Interviewer: The target is the proteinase inhibitor I42 chagasin domain-containing protein from Clostridium, possibly one domain of it: MNISLEGNPIASCGWEYSTKTDGIINEDYDEYITNNNGLYGSGGIYTWKFLALKEGTTEITFRYSQPWEKEKVYEIKTYICTVDKELNIFIKEKYLVILLYI

The starting nanobody, numbered sequentially along its chain, is: QLQLQESGPGLVKPSETLSLTCTVSGGSVSNGGFAWGWIRQPPGKGLEWIGHIYGSGSTKYNPSLENRVTISVDTSKNQFSLKLSSVTAADTAVYYCARGTIFATGPGKFKYRGQGTLVTVSS

Folding the sequences together gives this model.
């Protein structure tokens, strides 16, 4: 299961993620591919591949910031990740879902 | 697949400069999405982050070592290097080259490592 996000490490910004619950999924690899072969400092795409470890649900939160000033978060992406009994991974971007449970 | 291989002398005399090279295959040292780093493990001790270089050429060093460390990149050979000056017996360690994210600040943030090379500082 892959997640891909745009970023620009030439502007000294990048993505860092955390998981709400460990042991459900694990990172297999990450990569960064520049747009336009890196010409003109145009940024690129970060890609993470995740593998299922065990049945369950977790959240993956990606934060876009600068390494020296992580408290200034420019963008946040959160994904709900569900792994079934057969170790299939289902992913959905998290929104204002709380209103559906009142 | 990304591979990292350390090379350099295994024996260095006190007060001289330790010099190591990392050859990268399956990736590019000029990739701006990553940091290219050196970590070491002295005998019987934990991993110590030495420093890293970004694809841009910017460097960051461990403050305890920064006056003795130089990390550089050779994009034509797809290599990056470590020079540690004025070595003592305390610099005897297994040295690893590694790749981390731009957020890498310690040895645990460098997931992709070489096999390591022992460097002994001795007269």
């Amino acid at each position: 299961m892959n997640i891909s996000l745009e970023g620009n490490p030439i502007a000294s910004c990048g993505w860092e993620y955390s998981t709400k619950t460990d042991g459900i999924i694990n990172e297999d690899y990450d990569e960064y591919i520049t747009n336009n072969n890196g010409l003109y400092g145009s940024g690129g795409i970060y890609t993470w591949k995740f593998l299922a470890l065990k049945e369950g649900t977790t959240e993956i939160t990606f934060r876009y910031s600068q390494p020296w000033e992580k408290e200034k978060v420019y963008e946040i992406k959160t994904y709900i990740c569900t792994v079934d009994k057969e170790l299939n991974i289902f992913i959905k971007e998290k929104y204002l879902v709380i209103l559906l449970y009142i | 697949q990304l591979q990292l291989q350390e090379s350099g002398p295994g024996l260095v005399k006190p007060s001289e400069t330790l010099s190591l090279t990392c050859t990268v295959s399956g990736g590019s040292v000029s990739n701006g999405g990553f940091a290219w780093g050196w970590i070491r493990q002295p005998p019987g001790k934990g991993l110590e982050w030495i420093g890293h270089i970004y694809g841009s050429g910017s460097t960051k060093y461990n403050p305890s070592l920064e006056n003795r460390v130089t990390i550089s990149v050779d994009t034509s050979k797809n290599q990056f290097s470590l020079k540690l000056s004025s070595v003592t017996a305390a610099d005897t360690a297994v040295y690893y080259c590694a790749r981390g994210t731009i957020f890498a600040t310690g040895p645990g943030k460098f997931k992709y490592r070489g096999q390591g090379t022992l460097v002994t500082v001795s007269s």

Designer: All structures and binding outcomes here are computational predictions, not measurements.

Interviewer: What does the first trial, G33L/F34H/K111H, do?

Designer: It is predicted to impair binding. In the starting binder's CDR1, G33 grazes target P9, Y32 and Y46, while F34 rests against target D30, E31 and Y32. In CDR3, K111 forms a salt bridge with target E27. The variant has no reliable pose, and no single substitution can be blamed.

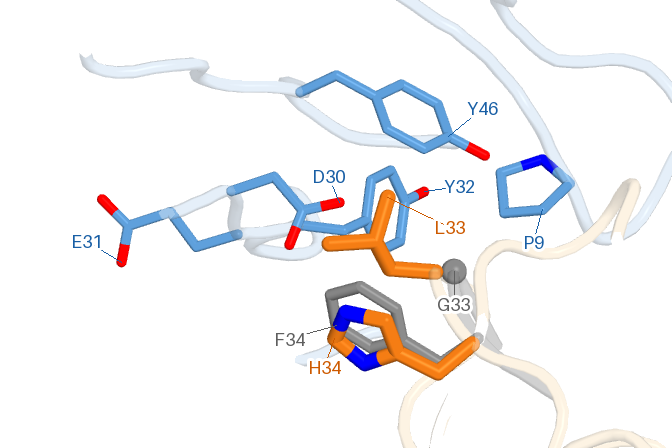
F34H and G33L are overlaid on the earlier pose near target P9, D30, E31, Y32 and Y46, with old side chains gray, new ones orange and target residues blue. The close-ups each come from a single predicted structure, whose polar contacts are dashed; the discussion ignores those that don't recur across predictions.

Interviewer: What about G32L, in CDR1?

Designer: The calculation favors it, so it enters the parent sequence. Glycine only brushes target P9, whereas leucine packs against both P9 and I10, probably covering an exposed hydrophobic patch.

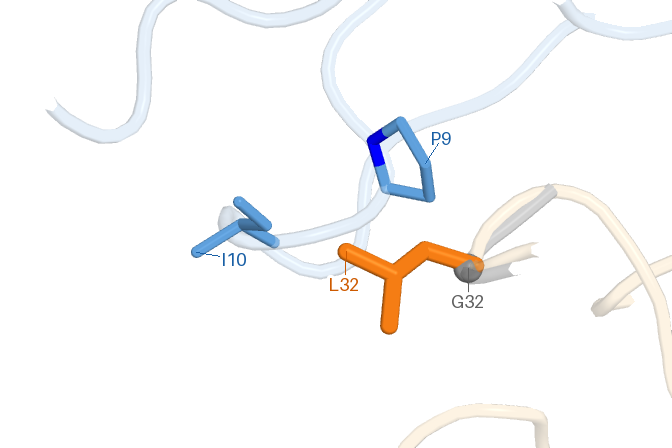
G32L is shown with target P9 and I10.

Interviewer: And F34I?

Designer: It is expected to reduce affinity sharply. Phenylalanine lies against target D30, E31 and Y32, but the isoleucine variant cannot be placed confidently. A shorter, branched side chain may be a poor replacement for the flat ring.

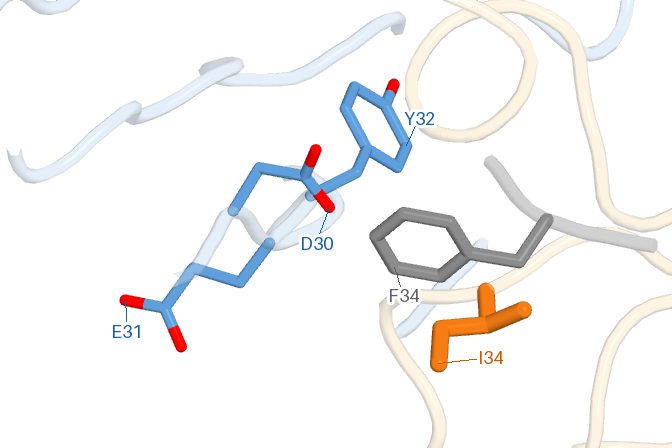
F34I is shown with target D30, E31 and Y32.

Interviewer: How does N31L/K109A/Y112H fare?

Designer: It is strongly disfavored by the calculation. Binder N31, in CDR1, hydrogen-bonds to the backbone of target Y32. In CDR3, K109 pairs with target E16, though near the target's like-charged K70, and Y112 hydrogen-bonds to target E27 and touches Y29. Losing polar contacts could explain the result, but the new pose is uncertain and the effects are inseparable.

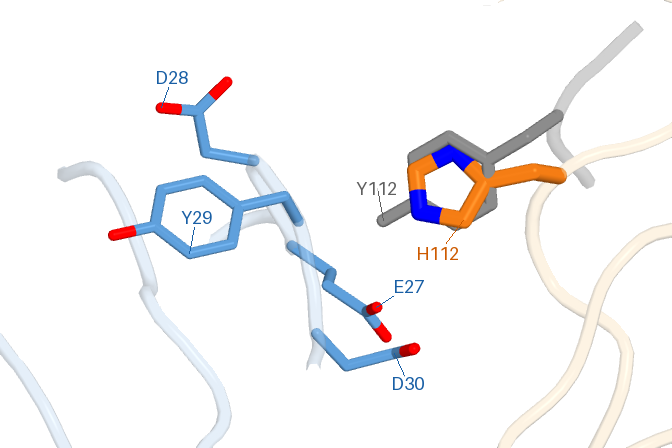
Y112H appears beside target E27, D28, Y29 and D30.

Interviewer: What happens with F34M?

Designer: It is predicted to be harmful. Methionine keeps the packing against target E31 and Y32 but loses D30, suggesting that a flexible chain covers only part of the ring's footprint.

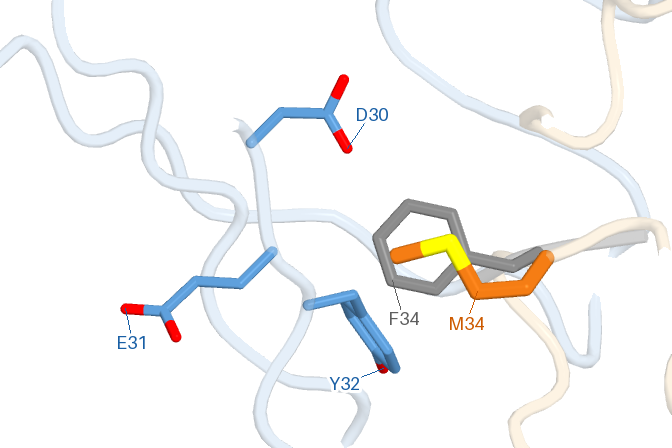
F34M is shown with target D30, E31 and Y32.

Interviewer: And the trial with L32A/G33W/K111R?

Designer: Binding is predicted to be greatly impaired, and no dependable pose emerges. Alanine shortens the side chain covering target P9 and I10, tryptophan may crowd target P9, Y32 and Y46, and arginine alters the partner of target E27. Any of these might contribute.

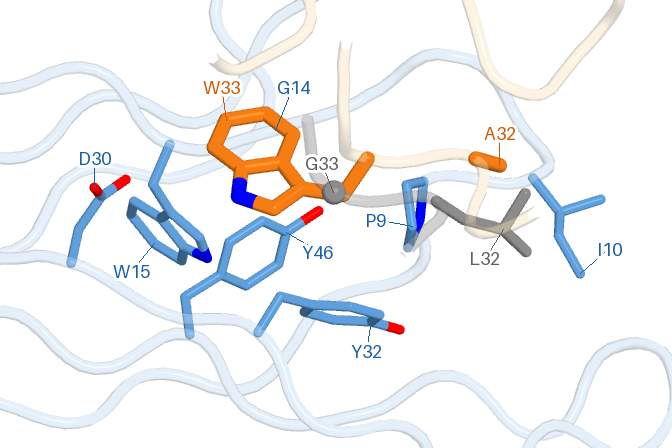
G33W and L32A appear among target P9, I10, G14, W15, D30, Y32 and Y46.

Interviewer: What comes of F34H/F103I/Y112N?

Designer: A large reduction in affinity is expected. Three aromatic contacts change together, including CDR3's F103, which nestles against target G14, W15, E16, S65, P67 and K70. The smaller replacements plausibly cover less surface, although the variant's placement is too uncertain to show that.

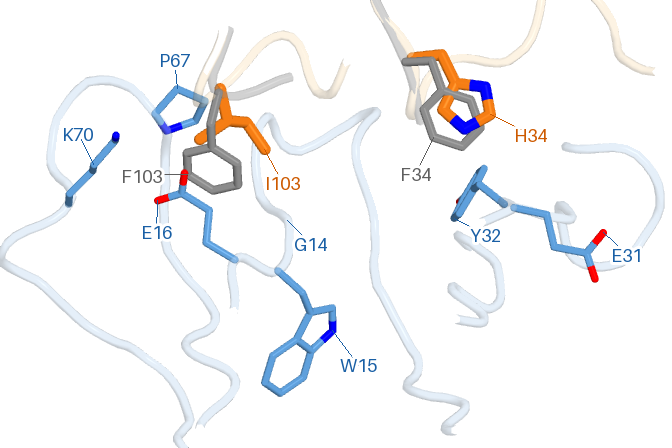
F103I and F34H are overlaid on the earlier pose near target G14, W15, E16, E31, Y32, P67 and K70.

Interviewer: What does G33A do?

Designer: It is predicted to improve binding and joins G32L in the parent sequence. Glycine's glancing contacts become packing against target Y32 and Y46, so a methyl group seems to fill a small gap by the tyrosines. Binder K109 also ceases to sit close to target K70, which may ease repulsion.

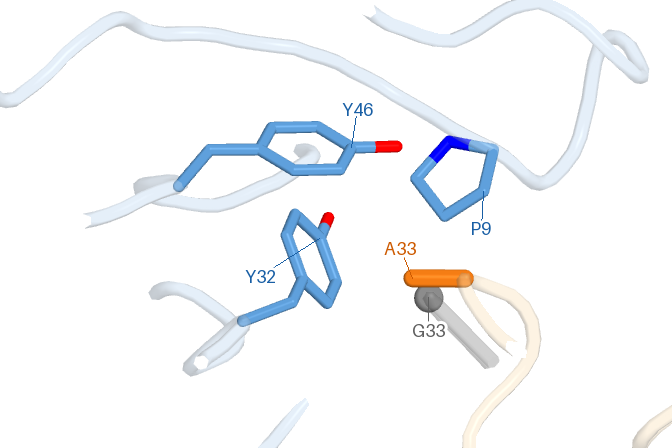
G33A is shown with target P9, Y32 and Y46.

Interviewer: And T105S, in CDR3?

Designer: It is predicted to be harmless but no help, so the parent sequence stays. Neither threonine nor serine makes lasting contact with the target, which probably explains the indifference.

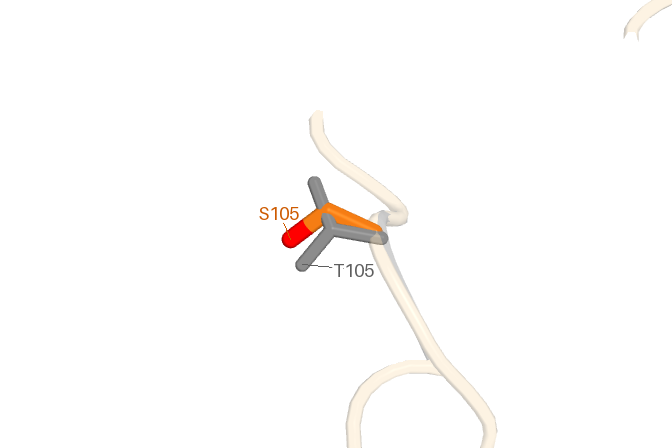
T105S is shown with no target residue close enough to draw.

Interviewer: How about L32D?

Designer: The calculation disfavors it. Aspartate still lies against target P9 and I10, and binder A33 even gains packing with that proline, so the contacts alone do not explain the decline. Holding a charge against nonpolar side chains probably costs favorable interactions with water.

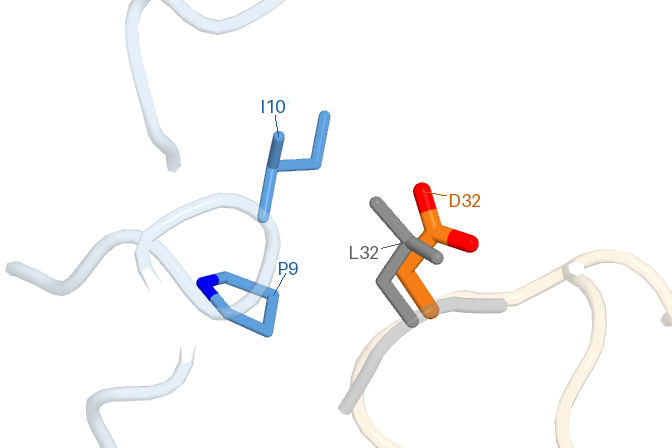
L32D appears beside target P9 and I10.

Interviewer: What about R99S, in CDR3?

Designer: It is predicted to be very harmful. Arginine holds target D30 through both a salt bridge and a backbone hydrogen bond. Serine has neither the charge nor the reach, and the variant finds no convincing pose, suggesting that this pairing is an anchor.

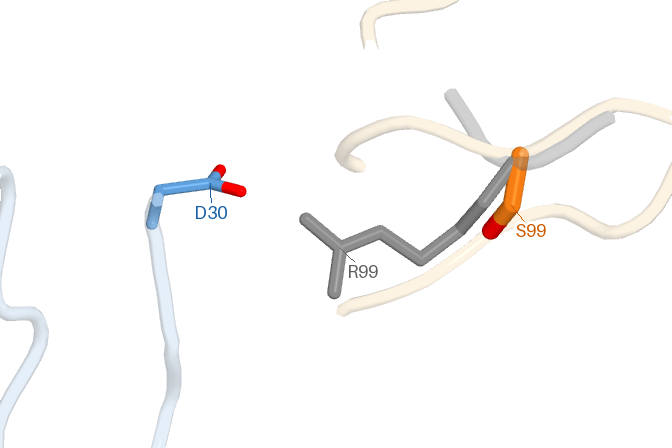
R99S is overlaid on the earlier pose beside target D30.

Interviewer: And N31D/T101I/K111R?

Designer: Affinity is expected to fall steeply. In the parent sequence, N31 bonds to the backbone of target Y32, CDR3's T101 skims target D30, and K111 engages target Y17 and E27. Aspartate may be unwelcome beside this acidic strand, but without a trustworthy pose the cause stays open.

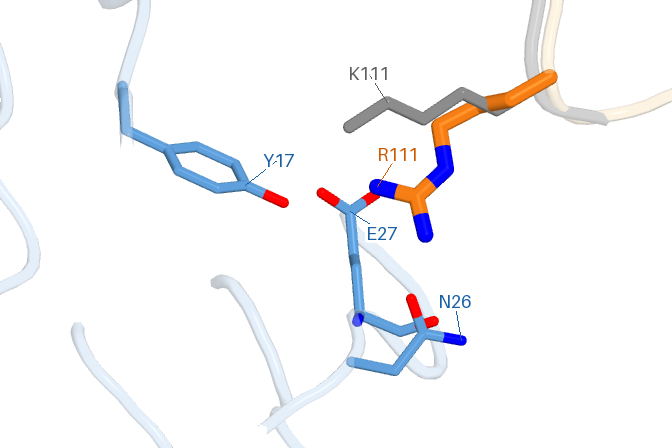
K111R is shown with target Y17, N26 and E27.

Interviewer: What does F103W do?

Designer: It is predicted to impair binding severely. Phenylalanine fits between target G14, W15 and E16 and the target stretch bearing S65, P67 and K70. With tryptophan the binding arrangement is unresolved, perhaps because the larger ring does not fit.

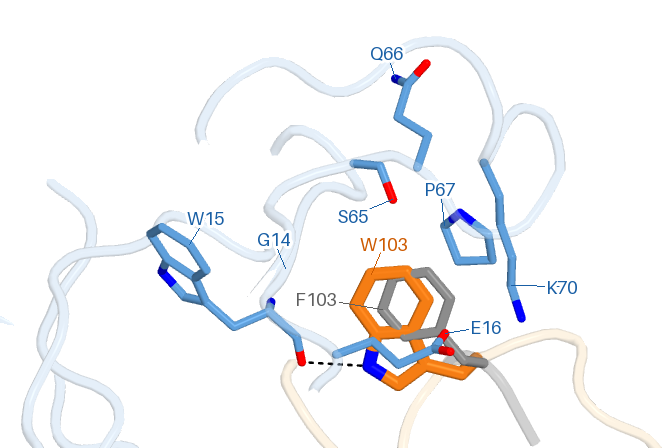
F103W appears among target G14, W15, E16, S65, Q66, P67 and K70.

Interviewer: And K111R alone?

Designer: Predicted affinity is essentially unchanged, and the parent sequence keeps lysine. Arginine preserves the hydrogen bond to target Y17 and the salt bridge to E27, adding some packing there. This points toward the other substitutions in the earlier combinations containing K111R.

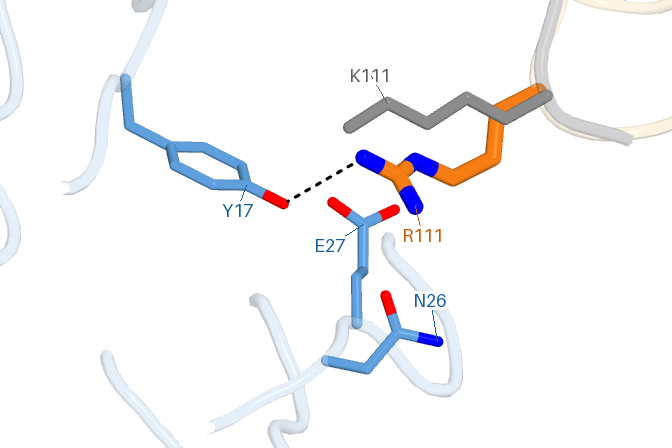
K111R appears beside target Y17, N26 and E27.

Interviewer: How does F34H/I102V/K109N turn out?

Designer: The calculation heavily disfavors it. Histidine merely grazes target D30, giving up phenylalanine's broad contact. In CDR3, I102 touches target C13 and P67, whereas valine reaches only P67, and K109N removes a faint contact with target E16. Thinner packing is a likely cause, though the individual effects are not separated.

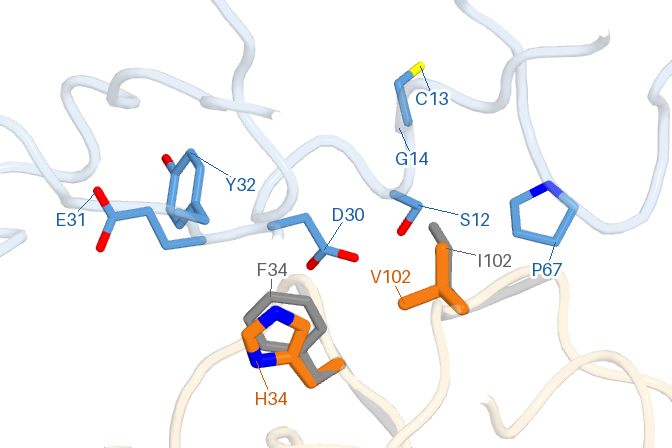
F34H and I102V are shown with target S12, C13, G14, D30, E31, Y32 and P67.

Interviewer: What about T105S/K109G/Y112R?

Designer: Together they are expected to enhance affinity, and all three are carried forward. Binder position 105 still makes no stable contact, and G109 gives up lysine's light touch on target E16. R112 keeps tyrosine's packing against target Y29 but trades hydrogen bonds to target E27 and the D30 backbone for one to the D28 backbone. Binder K111 also loses its links to target Y17 and E27. These contacts do not readily explain the gain. Arginine may suit the acidic surroundings, but no trial isolates it.

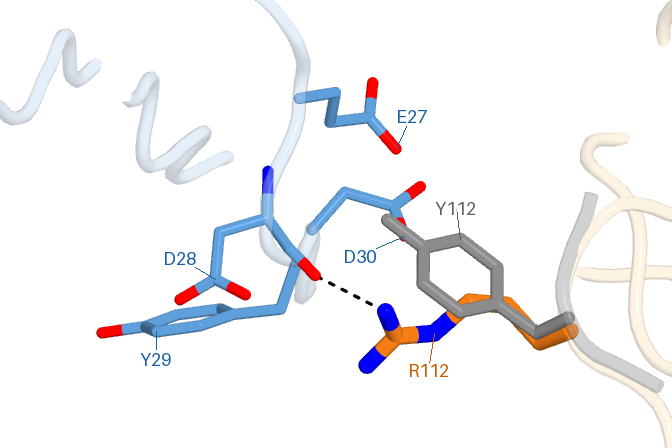
Y112R is shown with target E27, D28, Y29 and D30.

Interviewer: Which design is best overall?

Designer: The one carrying G32L/G33A/T105S/K109G/Y112R. It is predicted to bind far better than the start, with moderate confidence in its modelled interface. Its sequence is: QLQLQESGPGLVKPSETLSLTCTVSGGSVSNLAFAWGWIRQPPGKGLEWIGHIYGSGSTKYNPSLENRVTISVDTSKNQFSLKLSSVTAADTAVYYCARGTIFASGPGGFKRRGQGTLVTVSS

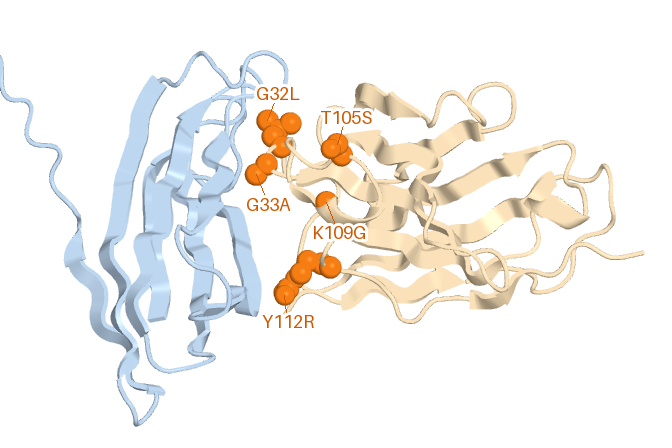
The whole final complex shows the target in pale blue, the binder in pale orange and side chains that differ from the start as orange spheres.

Interviewer: So what does this target want from a binder?

Designer: The predictions favor closely sized hydrophobic side chains. In CDR1, that means leucine at 32 against target P9 and I10, a small alanine at 33 against target Y32 and Y46, and phenylalanine at 34 along target D30 to Y32. In CDR3, they favor phenylalanine at 103 by target W15 and P67, while the best design also retains I102 against target C13 and P67.

They also favor polar partners along the target's acidic strand, most clearly binder R99 for target D30. Binder N31 and R112 add hydrogen bonds to the target backbone, although neither is tested alone. Binder positions 105 and 111 tolerate conservative substitutions.

The predictions argue against aspartate at binder position 32, isoleucine or methionine at 34, serine at 99 and tryptophan at 103. Bulky residues at 33 and histidine at 34 also look unfavorable, but that evidence comes only from combined substitutions.